# A nanobody against a probable CcdB toxin

A surface that mixes greasy side chains, charges and exposed backbone asks a binder to bury hydrocarbon without stranding polar groups. The target here, a probable CcdB protein from Betaproteobacteria, presents such a mixture across its strands, loops and a helix. All structures and effects on binding are computed, and none has been measured.

Target sequence: MCTLSIPRPGEVVKAWMPETEEVCSPGRKFRPVFVVATDDRNGRTEVLCVYGTSQHIDRIGRGEFVVSCSDLPLEKPTKFSFRKMFWLPLDKTYFTDYEQQVSFGNLPVKYRRMLAFAAKEAGLG

Starting nanobody: EVQLVESGGGLVQPGGSLRLSCTTSTSISSLLITGWYRQAPGKQRELVASIAFNGVKDYADSMKGRFTISRDNARNTVFLEMNNLTTEDTAVYYCNALLWLSPDNTEKYWGQGTQVTVSS

Backbone model:
Amino acid sequence: MCTLSIPRPGEVVKAWMPETEEVCSPGRKFRPVFVVATDDRNGRTEVLCVYGTSQHIDRIGRGEFVVSCSDLPLEKPTKFSFRKMFWLPLDKTYFTDYEQQVSFGNLPVKYRRMLAFAAKEAGLG
Amino acid sequence: EVQLVESGGGLVQPGGSLRLSCTTSTSISSLLITGWYRQAPGKQRELVASIAFNGVKDYADSMKGRFTISRDNARNTVFLEMNNLTTEDTAVYYCNALLWLSPDNTEKYWGQGTQVTVSS
Repeated sequence: MCTLSIPRPGEVVKAWMPETEEVCSPGRKFRPVFVVATDDRNGRTEVLCVYGTSQHIDRIGRGEFVVSCSDLPLEKPTKFSFRKMFWLPLDKTYFTDYEQQVSFGNLPVKYRRMLAFAAKEAGLG
Repeated sequence: EVQLVESGGGLVQPGGSLRLSCTTSTSISSLLITGWYRQAPGKQRELVASIAFNGVKDYADSMKGRFTISRDNARNTVFLEMNNLTTEDTAVYYCNALLWLSPDNTEKYWGQGTQVTVSS
């Protein structure tokens, strides 16, 4: 029986998130993702995840926002992009490294305006 | 409250095609996810396809290559193009939407459904 904890909307967790929308297999890095929603889809729980990277955080493009590692226990400041938002299956292949899930907790409320603006830049609204 | 109204269902022969439409009462670009589910008699409701506000599409594995989801933001409409239909595609097709109220609060909405019947 799968005992994985279901990430909650507003949480930042780690996942093997692919770099493209063609979700055929896990990505190459276990990376921070921002959780937008969960739902029962394709006979399983799936998690709608926003891609995070610690690269090029000084270049904030359309639909992107940066979270400081002083605000969540991230290893590095992390840039999230609403232009890379995909459903991932909630299973060990996508959400564990050595059978362990990682959560950084909920994104602080101070980021709500930044989130809304980034989402709007990516087409929401 | 978001209202979703489906249309375009009907009777079609095997191998035929249909286009389903779903009109939303609010701006479709303000919805996080819009999409289609279906339910055949005696079966559970299953995902067919969905499209996110950023244009990213997601299909159930069995639908890839035959069905195409798209949207028209100006008309507040999401479409499902269904090709090469078989009797196993007979079902009520439901429009679905997720509204992102806040980073930790989403709401889910359903239409009333439109019947698709594939028979010779």

Numbering runs sequentially along each chain. Each design is made from the incumbent, the best so far, and compared with it. Edits are always to the nanobody.

## Phe53Trp + Asp58His

Both residues lie in CDR2. Phe53 nestles among target Phe82, Met85, Ala119, Ala122, Gly123 and Leu124. Asp58 forms a salt bridge with target Arg41 and rests on Trp87, close to the like charge of Glu46.

The design ranks far lower, with no reliable pose. The larger indole may overfill the pocket, but the simultaneous removal of a negative charge clouds the cause.

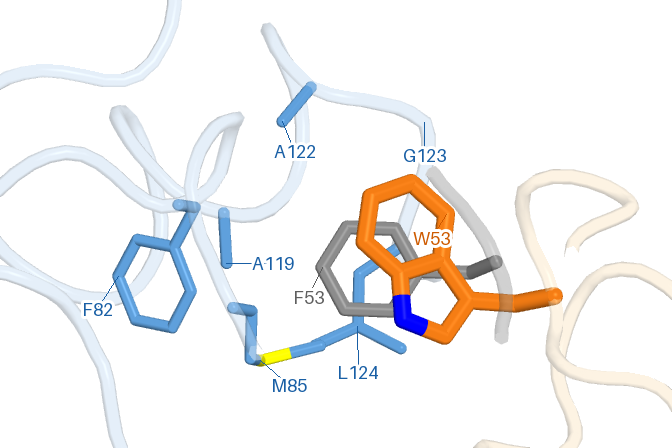
Phe53Trp among target Phe82, Met85 and Leu124, with the old side chain gray, the new one orange and target residues blue. In every panel, a dashed line is a polar contact in that particular model; the discussion ignores those that don't recur across predictions.

## Ser30Gly + Ser50Thr

Ser30 in CDR1 only grazes target Leu124 and Gly125, whereas Ser50 in CDR2 hydrogen-bonds to target Arg41.

Predicted affinity decreases sharply. Gly30 makes the same faint contacts, but Thr50 loses the hydrogen bond despite keeping a hydroxyl. Its added methyl may disturb the geometry, although glycine could also loosen CDR1.

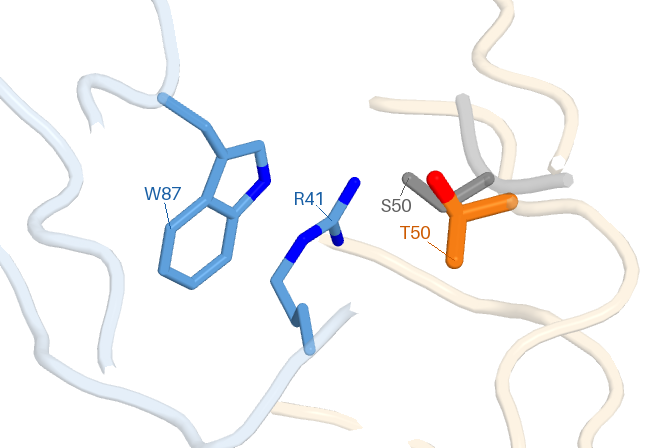
Ser50Thr beside target Arg41 and Trp87.

## Ser30Ile + Asn54Phe

Ser30 sits at the interface's edge, and Asn54 in CDR2 hydrogen-bonds to the backbone of target Phe82.

This pair comes out far behind in the prediction, and its placement is uncertain. A phenyl ring cannot replace the amide's hydrogen bond, and either bulky newcomer might crowd its loop.

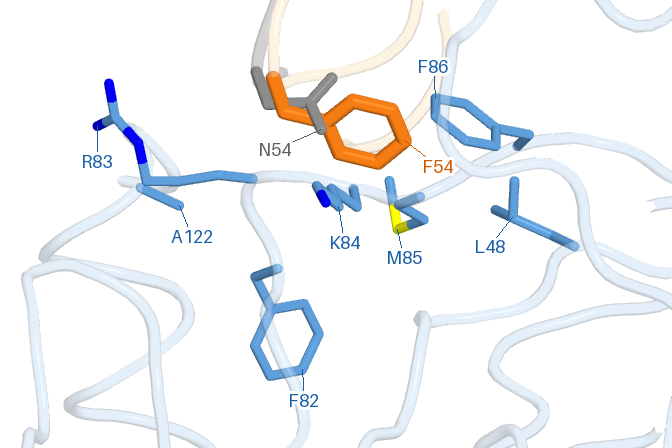
Asn54Phe, laid onto the incumbent's pose, near target Phe82, Arg83 and Met85.

## Ser50Asp + Phe53Leu

These edits alter Ser50's link to target Arg41 and the ring that lies between target Phe82 and Leu124.

The design is expected to be a much weaker binder and finds no dependable pose. Aspartate looks a natural partner for arginine, but may not fit where serine does, and leucine offers less surface than phenylalanine.

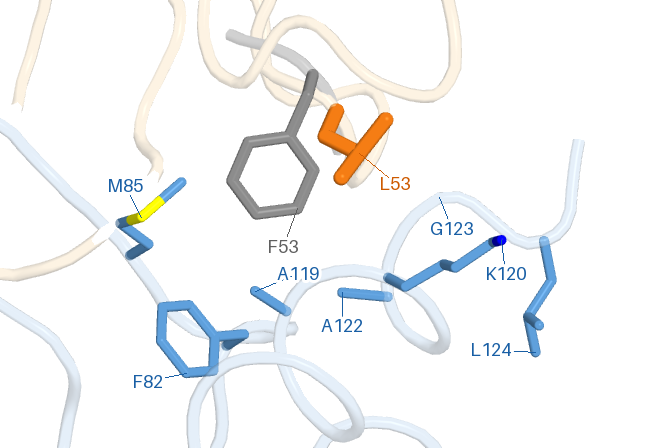
Phe53Leu among target Phe82, Met85, Ala119 and Leu124.

## Ser50Ile + Lys108Tyr

Ser50 engages target Arg41, while Lys108 in CDR3 lies against target Asp39 in a salt bridge.

In silico, the design underperforms badly, with no convincing complex. Isoleucine has no hydroxyl and tyrosine no positive charge, so two polar links to the same target strand are probably lost together.

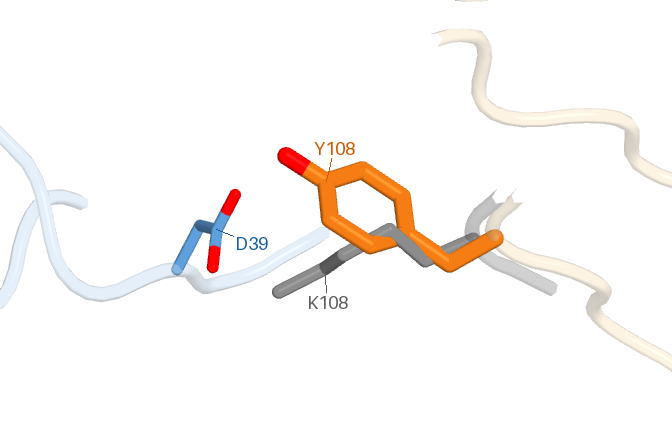
Lys108Tyr, laid onto the incumbent's pose, beside target Asp39.

## Ser50Met

Here the serine that hydrogen-bonds to target Arg41 changes alone.

The design ranks far lower and cannot be placed with confidence. One edit therefore suffices for a large loss. Together with the threonine, aspartate and isoleucine designs, this suggests that the position needs a very small, precisely placed polar side chain.

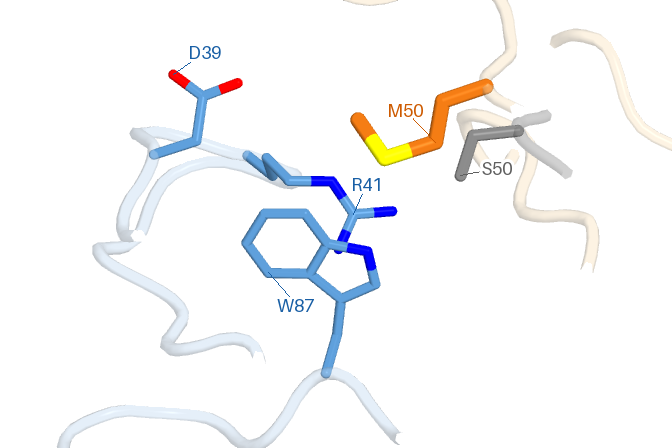
Ser50Met near target Asp39, Arg41 and Trp87.

## Ile33Asn

Ile33 in CDR1 presses against target Leu48 and Trp87.

Predicted affinity increases, and Ile33Asn is carried forward. Asn33 only brushes target Arg41 and Trp87. Elsewhere, the nanobody's Thr106 gains a hydrogen bond to the backbone of target Val36, while its Val56 leaves target Phe86. The local contacts do not explain the gain; a slightly smaller side chain may let the nanobody settle differently.

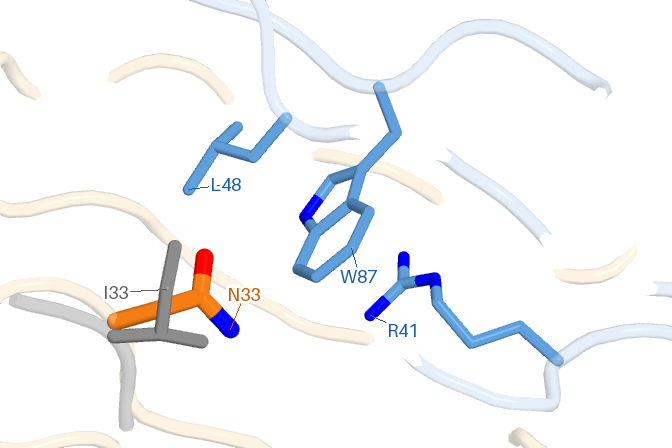
Ile33Asn beside target Arg41, Leu48 and Trp87.

## Leu31Val + Phe53Tyr

Leu31 in CDR1 makes only glancing contact with target Leu124, whereas Phe53 occupies the pocket beside it.

The design falls far behind in the prediction, without a trustworthy pose. Tyrosine's hydroxyl may be costly to bury in these largely nonpolar surroundings, though valine could instead reshape CDR1.

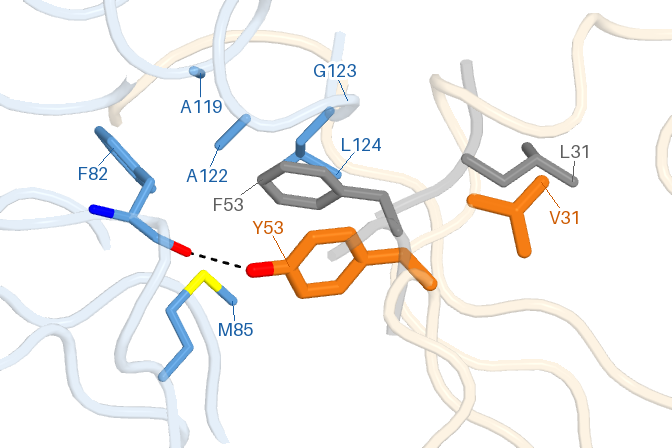
Phe53Tyr and Leu31Val near target Phe82, Met85 and Leu124.

## Ser30Val + Asn54Asp

Ser30 skims target Leu124 and Gly125, and Asn54 bonds to the backbone of target Phe82.

A much weaker binder is expected. Val30 remains peripheral, Asp54 holds no lasting contact, and the nanobody's Phe53 separates from target Phe82. Aspartate lacks asparagine's hydrogen-bond donor, which may have steadied the loop, but the valine's share is unknown.

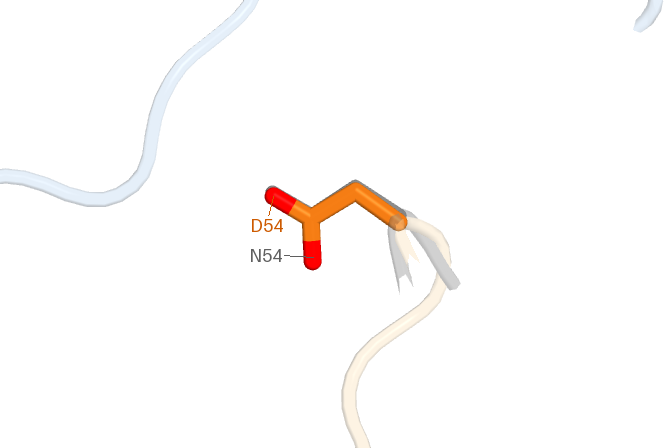
Asn54Asp, with the old binder laid onto the new pose and no target residue close enough to draw.

## Phe53Leu + Asp58Asn

The edits replace the ring in the pocket and the carboxylate paired with target Arg41.

This design underperforms by a wide margin in silico. Leu53 reaches only target Ala119 and Gly123, and Asn58 scarcely meets Arg41 or Trp87. The nanobody's Ser29 also loses its backbone bond to target Gly125, and its Leu32 leaves target Leu48 and Met85. An underfilled pocket plausibly unsettles neighbouring CDR1, though neither edit is isolated.

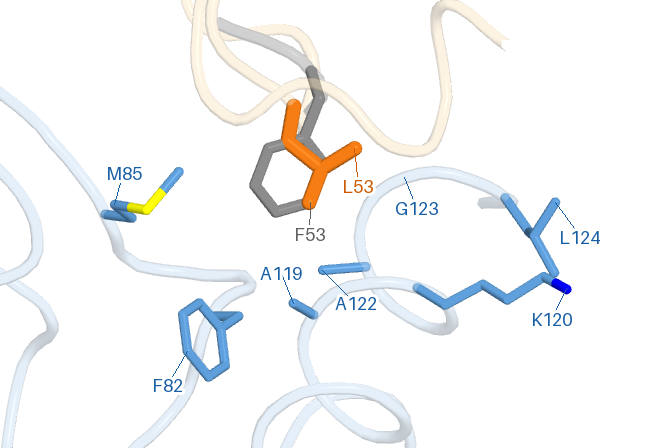
Phe53Leu near target Met85, Ala119 and Gly123.

## Asn33Val + Val56Asn

Asn33 lightly touches target Arg41 and Trp87, while Val56 in CDR2 rests on target Glu21.

The design ranks about level, so the incumbent stays. Val33 grazes target Leu48 and Trp87. Asn56 keeps the Glu21 contact and adds a hydrogen bond to the backbone of target Met85, but the nanobody's Leu32 parts from that methionine. Either both positions are tolerant or the effects cancel.

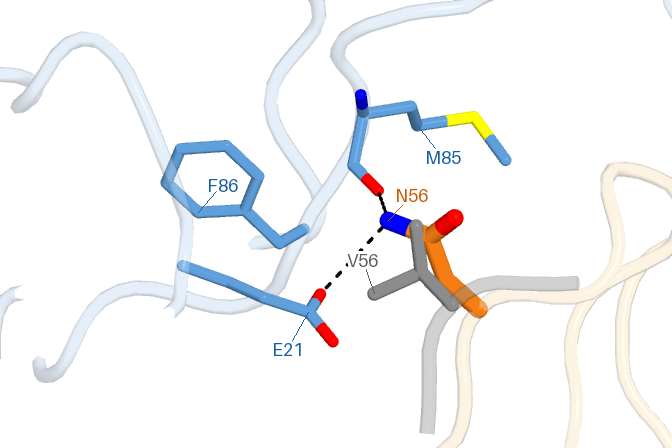
Val56Asn beside target Glu21, Met85 and Phe86.

## Trp100Lys + Asn105Tyr

In CDR3, Trp100 covers target Phe34, Val36, Phe82 and Leu124, while Asn105 just reaches target Pro9.

Predicted affinity drops steeply, and no clear pose emerges. Trading a broad indole for a slim, charged chain on a hydrophobic patch is the likelier cause, although the tyrosine may contribute.

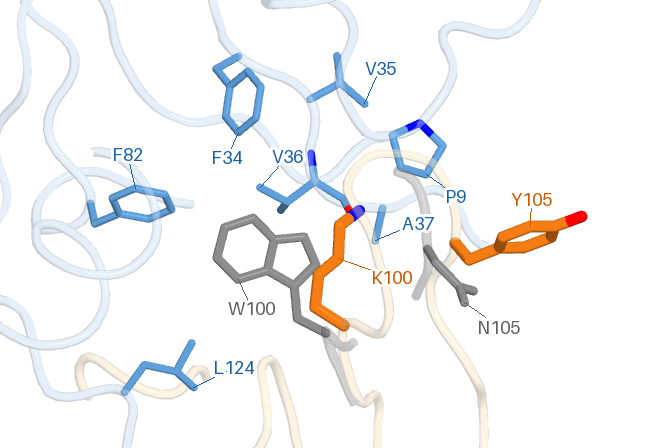
Trp100Lys and Asn105Tyr, laid onto the incumbent's pose, near target Pro9, Phe34, Val36 and Phe82.

## Leu32Ile + Asp58Lys

Leu32 in CDR1 fits against target Val36, Leu48 and Met85. Asp58 lies between the opposite charges of target Arg41 and Glu46.

The design ranks lower, though less severely than the earlier losers. Ile32 keeps Val36 and Met85 but misses Leu48, and Lys58 takes Glu46 as its salt-bridge partner. The new ion pair may not repay poorer packing or a positive charge near Arg41.

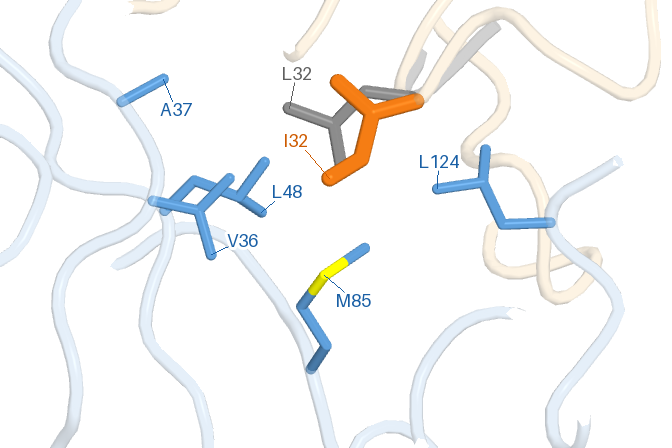
Leu32Ile among target Val36, Leu48 and Met85.

## Phe53Gly + Asn54Gly

Both CDR2 residues engage target Phe82, one through its ring and the other through a hydrogen bond.

The prediction puts this design far behind and gives it no secure placement. Adjacent glycines remove both side chains and probably leave the loop too flexible.

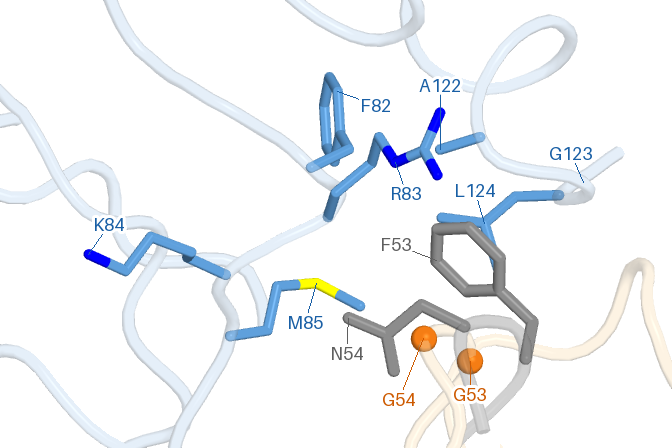
Phe53Gly and Asn54Gly near target Phe82, Met85 and Leu124.

## Asp58Gly + Ser102Val

Asp58 pairs with target Arg41 near Glu46, and Ser102 in CDR3 hardly contacts target Arg112.

The design outperforms the incumbent in silico, and both edits are kept. Gly58 makes no steady contact. Val102 lies against target Arg112 and Leu115 and hydrogen-bonds to Arg112 through its backbone, while the nanobody's Thr106 settles onto target Ala37. The salt bridge is dispensable in this context. Better packing on the helix and relief of repulsion from Glu46 could each contribute.

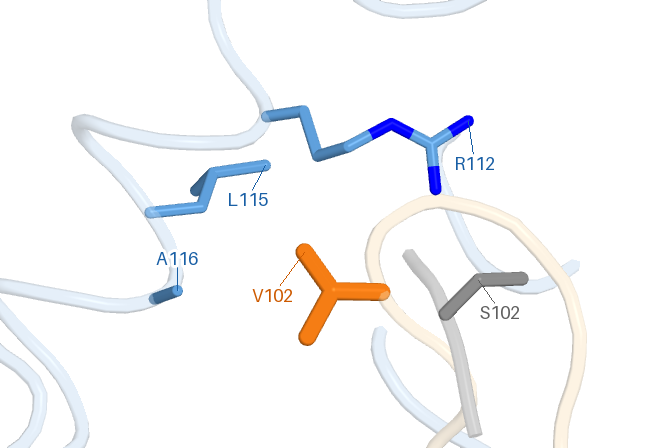
Ser102Val against target Arg112, Leu115 and Ala116.

## Gly58Asn + Pro103Leu

Gly58 has no regular partner. Pro103 in CDR3 rests on target Arg112 and shares a backbone hydrogen bond with target Gly10.

This design comes out ahead in the prediction and becomes the incumbent. Leu103 retains the Gly10 bond and spreads across target Leu107, Val109, Arg112 and Leu115, and the nanobody's Leu101 gains a backbone bond to Arg112. Asn58 only skims target Arg41 and Trp87. The contacts point to leucine filling a hydrophobic recess, although the edits are not separated.

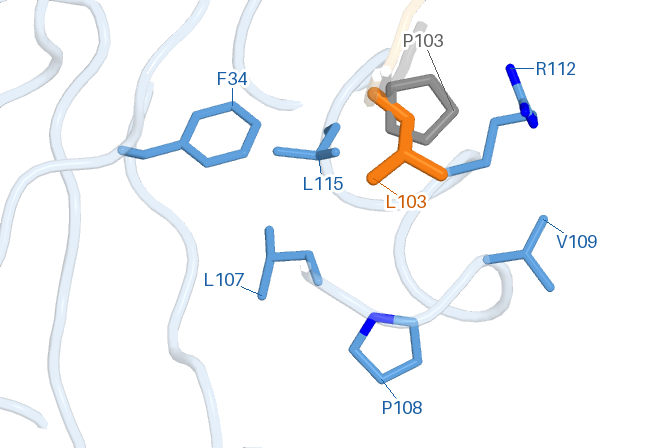
Pro103Leu among target Leu107, Val109, Arg112 and Leu115.

## Leu103Arg + Thr106Ile

Leu103 fills that recess, and Thr106, also in CDR3, touches target Ala37 and hydrogen-bonds to the backbone of Val36.

The design is expected to bind far more weakly. Arg103 keeps only its contact with target Arg112, now a meeting of like charges, and loses the Gly10 bond. Ile106 still touches Ala37 but has no hydroxyl to offer Val36. Repulsion, lost packing and lost hydrogen bonds probably act together.

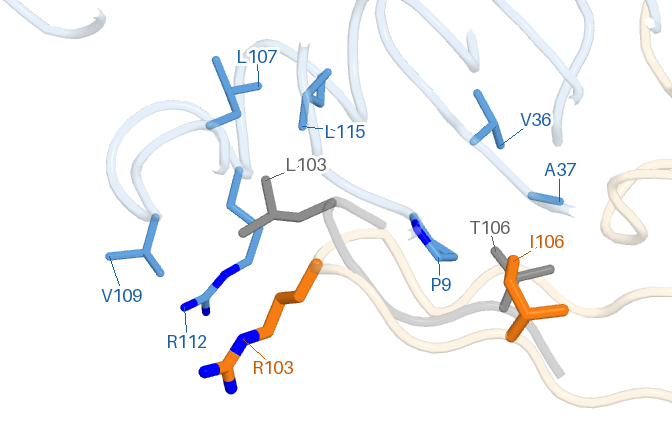
Leu103Arg and Thr106Ile near target Val36, Ala37, Arg112 and Leu115.

## What this target asks of a binder

The overall best design carries Ile33Asn + Asp58Asn + Ser102Val + Pro103Leu. It ranks far higher than the starting nanobody, and its modelled interface is confident.

Final sequence: EVQLVESGGGLVQPGGSLRLSCTTSTSISSLLNTGWYRQAPGKQRELVASIAFNGVKNYADSMKGRFTISRDNARNTVFLEMNNLTTEDTAVYYCNALLWLVLDNTEKYWGQGTQVTVSS

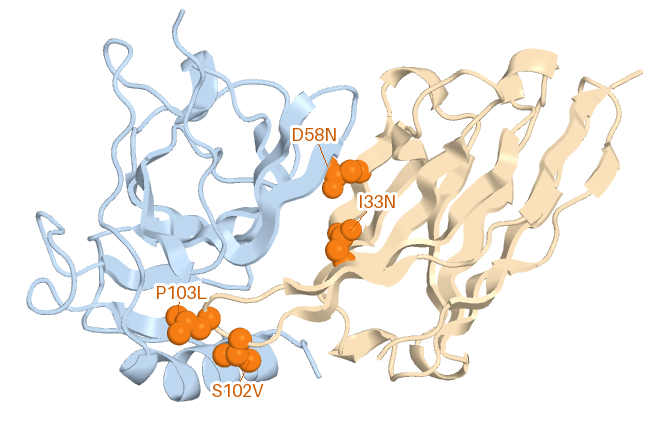
The whole final complex, with the target pale blue, the binder pale orange and side chains that differ from the start as orange spheres.

The predictions favor a hydrophobic core made of the nanobody's Leu32, Phe53 and Trp100, covering target Val36, Phe82, Met85 and Leu124. They also favor aliphatic side chains at binder positions 102 and 103, against the helix bearing target Arg112 and Leu115.

Around this core, they favor well-placed polar groups: the binder's Ser50 for target Arg41, Thr106 for the backbone of target Val36, and Lys108 for target Asp39. The backbones of binder residues 29 and 103 bond to target Gly125 and Gly10. Asn54 also seems worth keeping, although its hydrogen bond is absent from the final model. Positions 33, 56 and 58 appear more forgiving; asparagine serves at 33, where it ends up hydrogen-bonded to target Trp87, and 58 needs no charge.

The predictions disfavor enlarging Ser50, replacing Phe53, and putting positive charge at binder position 100 or 103. Only Ser50Met and Ile33Asn are tested alone, so the other preferences are inferences from paired edits and modelled contacts.